Mutations at the interface of an antibody Fv with a lupin S-protein homolog

The binder covers a set of strands on the S-protein homolog from Lupinus, together with an adjoining loop and the C-terminal end of the sequence shown. This surface offers aromatic side chains for packing and backbone groups for hydrogen bonding. All structures and outcomes here are computed predictions, with no experimental confirmation.

Target sequence: MTTVYYIALFLVLACTFSNTINAAPGEVKIGLQTIIPTTGLVHFSCDSGGRFDLNRNEVHDWTVPSDKIEHCFAVWNQTSCYFNAYDDSDKGHFAVHWIVEEVAFYRSQDDLLNWELRAQWGG

Starting design: VH: QVQLVQSGAEVKKPGSSVKVSCKASGGTDRFYLISWVRQAPGQGLEWMGGIYPIFGLANYAQKFQGRVTITADESTSTAYMELSSLRSEDTAVYYCARSDPKKMALNFWGQGTLVTVSS VL: DIVMTQSPDSLAVSLGERATINCKSSQSLLNIVKGISFLAWYQQKPGQPPKLLIYWASTLESGVPDRFSGSGSGTDFTLTISSLQAEDVAVYYCQQFFKLPYTFGQGTKVEIK

The predicted pose of the binder on its target:
Amino acid sequence: MTTVYYIALFLVLACTFSNTINAAPGEVKIGLQTIIPTTGLVHFSCDSGGRFDLNRNEVHDWTVPSDKIEHCFAVWNQTSCYFNAYDDSDKGHFAVHWIVEEVAFYRSQDDLLNWELRAQWGG
Amino acid sequence: QVQLVQSGAEVKKPGSSVKVSCKASGGTDRFYLISWVRQAPGQGLEWMGGIYPIFGLANYAQKFQGRVTITADESTSTAYMELSSLRSEDTAVYYCARSDPKKMALNFWGQGTLVTVSS
Amino acid sequence: DIVMTQSPDSLAVSLGERATINCKSSQSLLNIVKGISFLAWYQQKPGQPPKLLIYWASTLESGVPDRFSGSGSGTDFTLTISSLQAEDVAVYYCQQFFKLPYTFGQGTKVEIK
């Protein structure tokens, strides 16, 4: 189910991450995209990333200090997810990328090739 | 720590509306849901609805859809629940409750507001 | 809506004995990523608001005595009071917070003897 989305969205995310290699020292680039198939907004609020709403396939990019956890809260479809868009498990990486779909949140570090299930809607 | 203080008890006639307030003090977190839960005399707990103040997004249990309106005013740290077209069955204690953002369970509760609906 | 069902409806237990309350959800409350279930237990005494005892099925809230414990995962959950005290006479509710609308079990009244 989500594997096919990885291939299709990899090319889109690669284009949006073209500037992540140029992040300032002590900063990390965060990119987040939703691929939720239903219409409607996913509402986000993050410590450094601010408040933003995404339609399907829209991307939000921002930078965070590499020494602080980036706490985020998302709401969609009568459910929510509290997640760390950047935390200690990301130290040493220059970019962190997220795909948010109807069940779960996937993370890739730096290269957009390796995706890990890191959070799930609920709670 | 967060404290929730609700408005006082009310006596209402059938067909009217009631608006209960819930003022928060303490706490700095923005990522929470404020819930309204009622309890009729001798009965269990019933979730009516809630609001995510950071997004201004309210959700309602289907039973109350169309009769309840939940709002929040972040400038005063106060949430409101308004229930319209009151019936005798709406006689209950109404609680506001909110979570610690990371736990998400309802760990902060107001003292409750008794609403009595009688002719 | 996720239906929460408690058993028994009422329970009489001698002081110092174990009380056990069961709660079942109509669908899984498990967050497979975190390995935790989004289930809470509340205690309510007459004339008082509910008080959170346990969240994430088994995590004890601060200030709650360690004679209270929670277990279970997914759809089947248990609240245990290992040695009932007089102040534990109350109604106990389970509640899911996996998705809105939040829903409570019908409650279990615990009495002495």

Numbering is sequential along each chain. Binder residues are marked VH or VL, and all others belong to the target. At the start, VH lies against the strands around Phe73 and Tyr82, while VL meets Gln78 and the stretch from Leu117 to Gly123. Each variant is made from, and compared with, the best design so far, called the incumbent.

The first variant, VH Y52L, replaces a CDR-H2 tyrosine that rests on Phe73, Val75 and Ser80. It is predicted to bind far less avidly than the starting design, which remains the incumbent. No reliable pose emerges, so the new contacts are unknown. Leucine is hydrophobic but probably cannot match the reach and flat face of the ring.

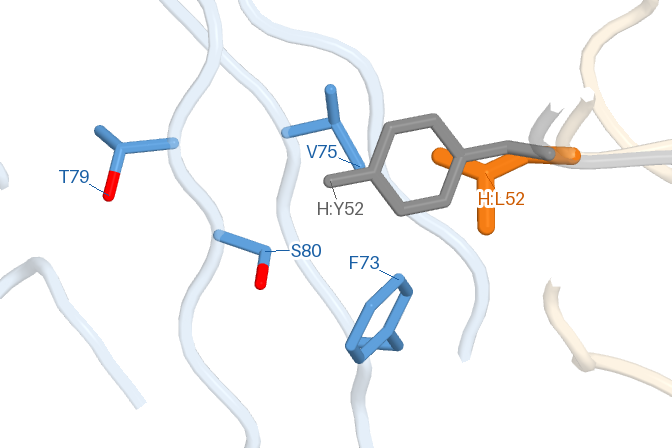
VH Y52L is shown with the old side chain in gray, the new one in orange, and target Phe73, Val75, Thr79 and Ser80 in blue. The close-ups each come from a single predicted structure, whose polar contacts are dashed; the text counts only contacts that most of the models share.

VH F55Y adds a hydroxyl to a CDR-H2 residue that contacts His43, Phe44, Ser45, Arg51, Phe73 and Val75, with a backbone hydrogen bond to Arg51. Binding is expected to fall sharply, and the mutation is dropped. The complex cannot be modelled with confidence, but so closely surrounded a ring may have no room for an added polar group.

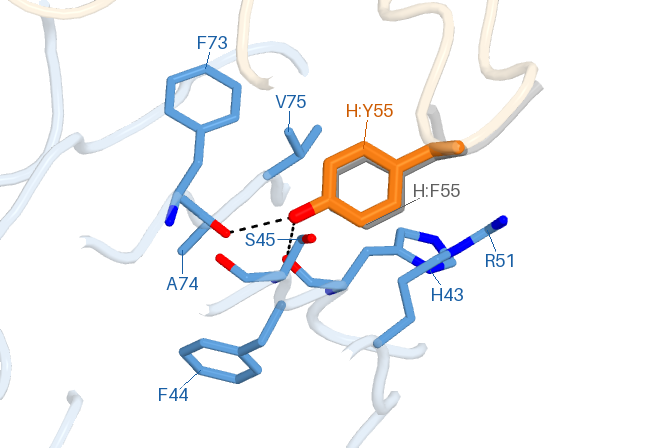
VH F55Y is shown among target His43, Phe44, Ser45, Arg51, Phe73 and Val75.

In CDR-H3, VH K102R changes a lysine that only grazes Tyr82. The prediction is that binding goes down, so the incumbent stands. The pose is uncertain and offers no contacts to explain the loss. Since the charge is conserved, the bulkier guanidinium group may be responsible.

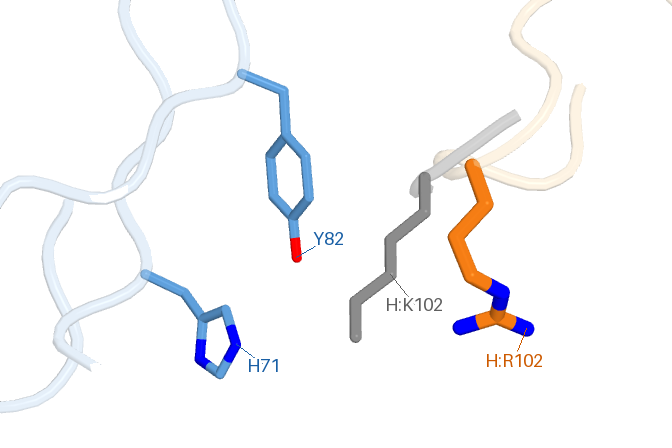
VH K102R is shown near target His71 and Tyr82.

VL F98D replaces a CDR-L3 phenylalanine whose contact is a backbone-to-backbone hydrogen bond with Gly123. The mutation renders the modelled binder stickier, and this variant becomes the incumbent. VL Asp98 keeps that bond and adds a backbone hydrogen bond to Thr79, while VL Val33 gains contact with Gln120 and VL Lys99 with Gln78. A small acidic residue may suit this polar edge better than a ring with no packing partner.

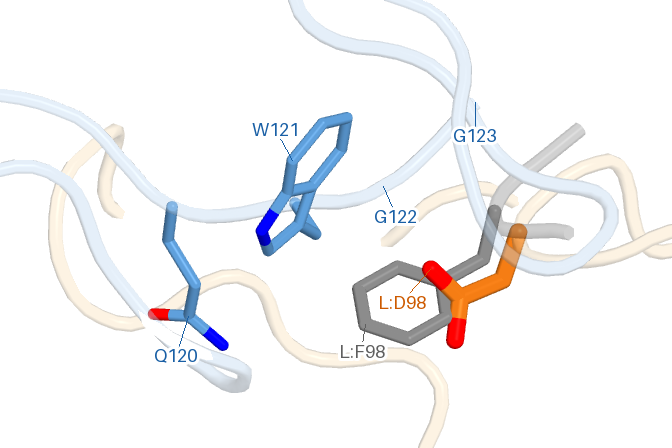
VL F98D is shown beside target Gln120, Trp121, Gly122 and Gly123.

VH K102E reverses the charge of the CDR-H3 lysine, which in the new incumbent lies against Tyr82. The variant is predicted to bind about as avidly as the incumbent and is not adopted. The glutamate makes no lasting contact, suggesting that neither the positive charge nor the contact with Tyr82 contributes much.

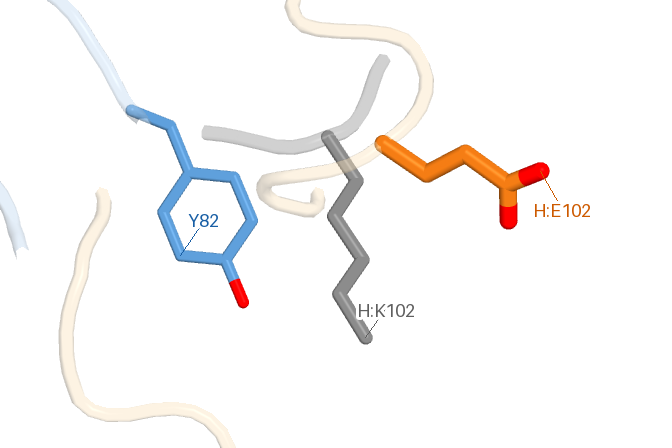
VH K102E is shown with target Tyr82.

Next door, VH P101I replaces a proline that also leans on Tyr82. Binding is expected to stay about level, and the proline is retained. The isoleucine touches Phe73 instead, while VH Phe31 loses contact with His71. The gains and losses in packing plausibly cancel.

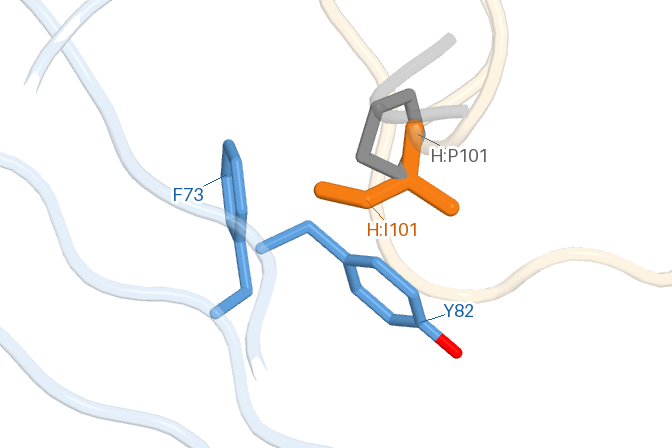
VH P101I is shown with target Phe73 and Tyr82.

VL K99R alters the CDR-L3 lysine that rests against Gln78. Here the computed call is that binding goes up, and the mutation is carried forward with VL F98D. The arginine hydrogen-bonds to the backbone of Asn77 and lies against Thr79. Its longer reach and additional donors probably let it engage a loop carbonyl that lysine misses.

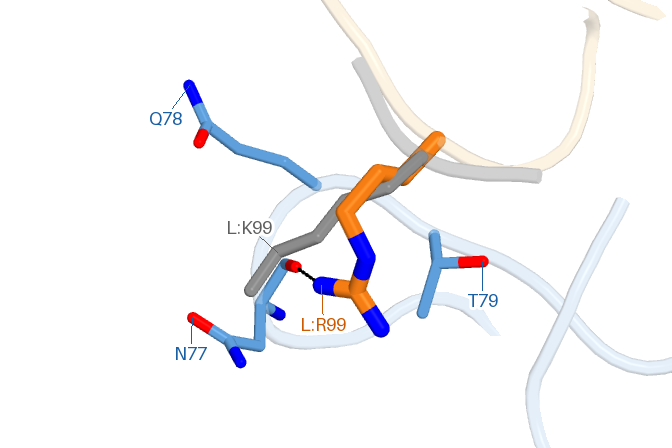
VL K99R is shown beside target Asn77, Gln78 and Thr79.

In CDR-L1, VL F38W enlarges a ring that covers Gly122 and Gly123. This is predicted to make the binder stickier, and the variant takes over as incumbent. Tryptophan covers the same glycines, and elsewhere VH Pro101 gains contact with Phe73. Two contacts seen earlier also return: VH Lys102 against Tyr82, and the backbone hydrogen bond between VL Phe97 and Gly123. Glycines leave their backbone exposed, so a broader ring may sit well on them and steady the surrounding interface.

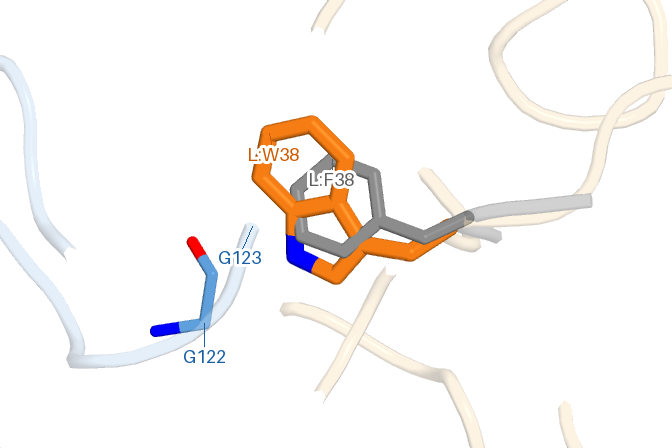
VL F38W is shown with target Gly122 and Gly123.

VL N31D puts a negative charge on a CDR-L1 residue in contact with Gln120. The modelled variant binds about as avidly as the incumbent, which stays in place. Aspartate preserves the contact, and VH Met104 gains one with Phe73. The similar shapes of the two side chains seem to matter more than their different charges.

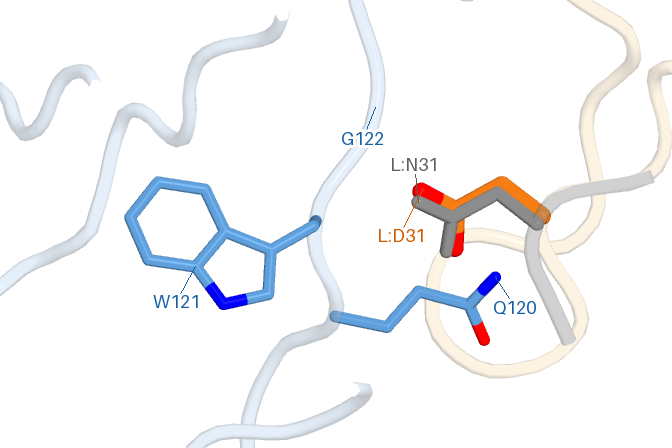
VL N31D is shown near target Gln120, Trp121 and Gly122.

VH R30Q removes a CDR-H1 arginine that hydrogen-bonds to Ser45 and forms a salt bridge with Asp47. Binding is expected to remain roughly level, and the mutation is not kept. Glutamine finds no stable partner, VH Phe31 loses His71 and VH Ile54 loses Ser45, while VH Met104 gains Phe73. The contacts do not readily explain this tolerance, although a salt bridge can cost nearly as much in desolvation as it returns.

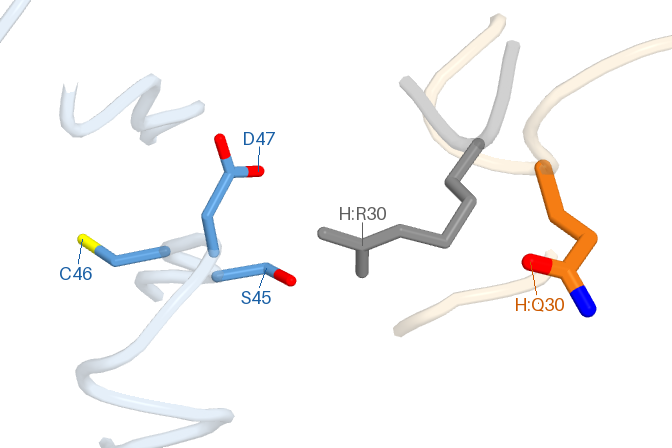
VH R30Q is shown with target Ser45, Cys46 and Asp47.

VH F55Q substitutes a flexible amide for the CDR-H2 ring nestled among His43, Phe44, Ser45, Arg51, Phe73 and Val75. Predicted binding is down by a wide margin, and the incumbent holds. Glutamine only brushes His43, Ser45 and Phe73, and VH Ile54 comes away from Ser45. VH Leu57 now reaches Val75, and VL Asn31 and VL Lys34 form hydrogen bonds to the backbones of Gln120 and Tyr82, respectively. These gains apparently cannot replace the lost packing. Together with the tyrosine result, this suggests a site suited to a wholly nonpolar ring.

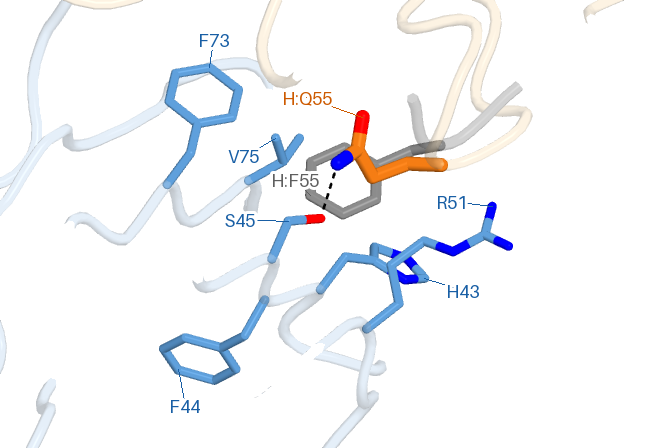
VH F55Q is shown among target His43, Phe44, Ser45, Arg51, Phe73 and Val75.

VL R99Q replaces the CDR-L3 arginine that bonds to the Asn77 backbone and touches Thr79. The mutation leaves the modelled binder less sticky and is discarded. Glutamine loses both contacts and merely skims Gln78. Since lysine also falls short of arginine, the guanidinium group probably provides something that charge or polarity alone does not.

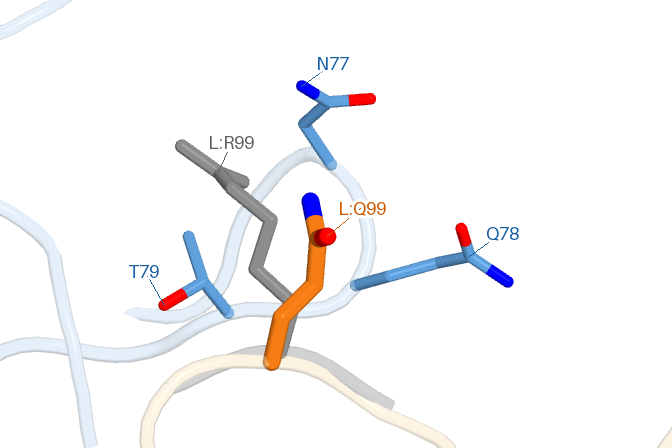
VL R99Q is shown beside target Asn77, Gln78 and Thr79.

VL D98T exchanges the CDR-L3 aspartate, which makes backbone hydrogen bonds with Thr79 and Gly123, for a neutral, branched residue. The variant is predicted to bind less avidly than the incumbent, so aspartate stays. Both bonds survive, and VH Met104 gains contact with Phe73 and VL Phe97 with Gly123, but VH Pro101 loses Phe73 and VL Val33 loses Gln120. The backbone bonds therefore do not account for the preference. Aspartate's charge or its effect on loop shape may explain its advantage over both threonine and phenylalanine.

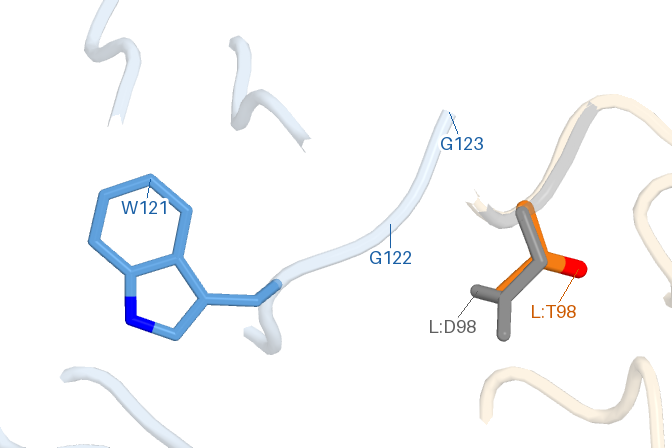
VL D98T is shown beside target Trp121, Gly122 and Gly123.

VH K102S shortens the CDR-H3 side chain that lies against Tyr82. Binding is expected to be about unchanged, and the incumbent is retained. Serine, like glutamate, has no persistent contact with the target, which again suggests that the lysine is dispensable.

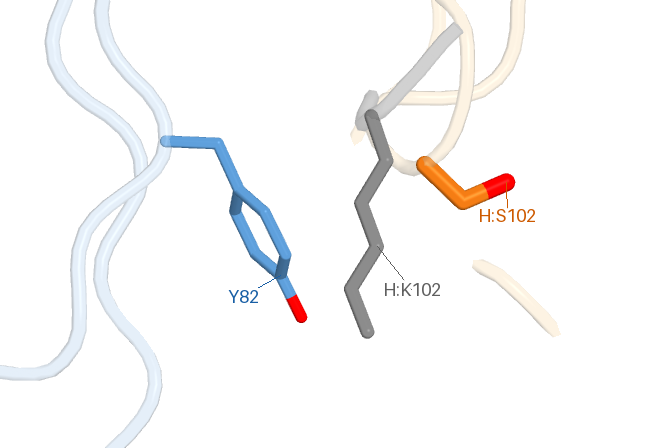
VH K102S is shown with target Tyr82.

The best design overall combines VL F38W, VL F98D and VL K99R with an unchanged VH. It is predicted to bind far better than the starting design, and its confidently modelled interface also includes a hydrogen bond from VL Tyr102 to the backbone of Gly123.

Final design: VH: QVQLVQSGAEVKKPGSSVKVSCKASGGTDRFYLISWVRQAPGQGLEWMGGIYPIFGLANYAQKFQGRVTITADESTSTAYMELSSLRSEDTAVYYCARSDPKKMALNFWGQGTLVTVSS VL: DIVMTQSPDSLAVSLGERATINCKSSQSLLNIVKGISWLAWYQQKPGQPPKLLIYWASTLESGVPDRFSGSGSGTDFTLTISSLQAEDVAVYYCQQFDRLPYTFGQGTKVEIK

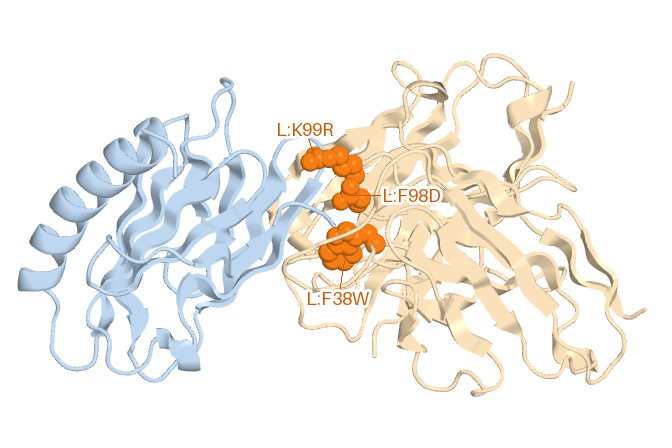
The whole final complex is shown with the target in pale blue, the binder in pale orange, and the side chains changed by VL F38W, F98D and K99R as orange spheres.

Against this target, the predictions favor aromatic packing on the strands around Phe73 and Val75. VH Tyr52 and VH Phe55 appear to anchor that patch, with VH Phe31 alongside. At the target's C-terminal glycines they favor a broad ring, VL Trp38, and a CDR-L3 backbone placed to hydrogen-bond with Gly123. By the loop around Asn77 and Gln78, they favor the small acidic VL Asp98 and the long hydrogen-bond donor VL Arg99.

VH positions 30, 101 and 102 and VL position 31 accept at least some substitutions with little predicted effect. The changes to avoid are leucine at VH 52, a hydroxyl-bearing ring or an amide at VH 55, threonine or the original phenylalanine at VL 98, glutamine at VL 99 and, at least in the starting design, arginine at VH 102.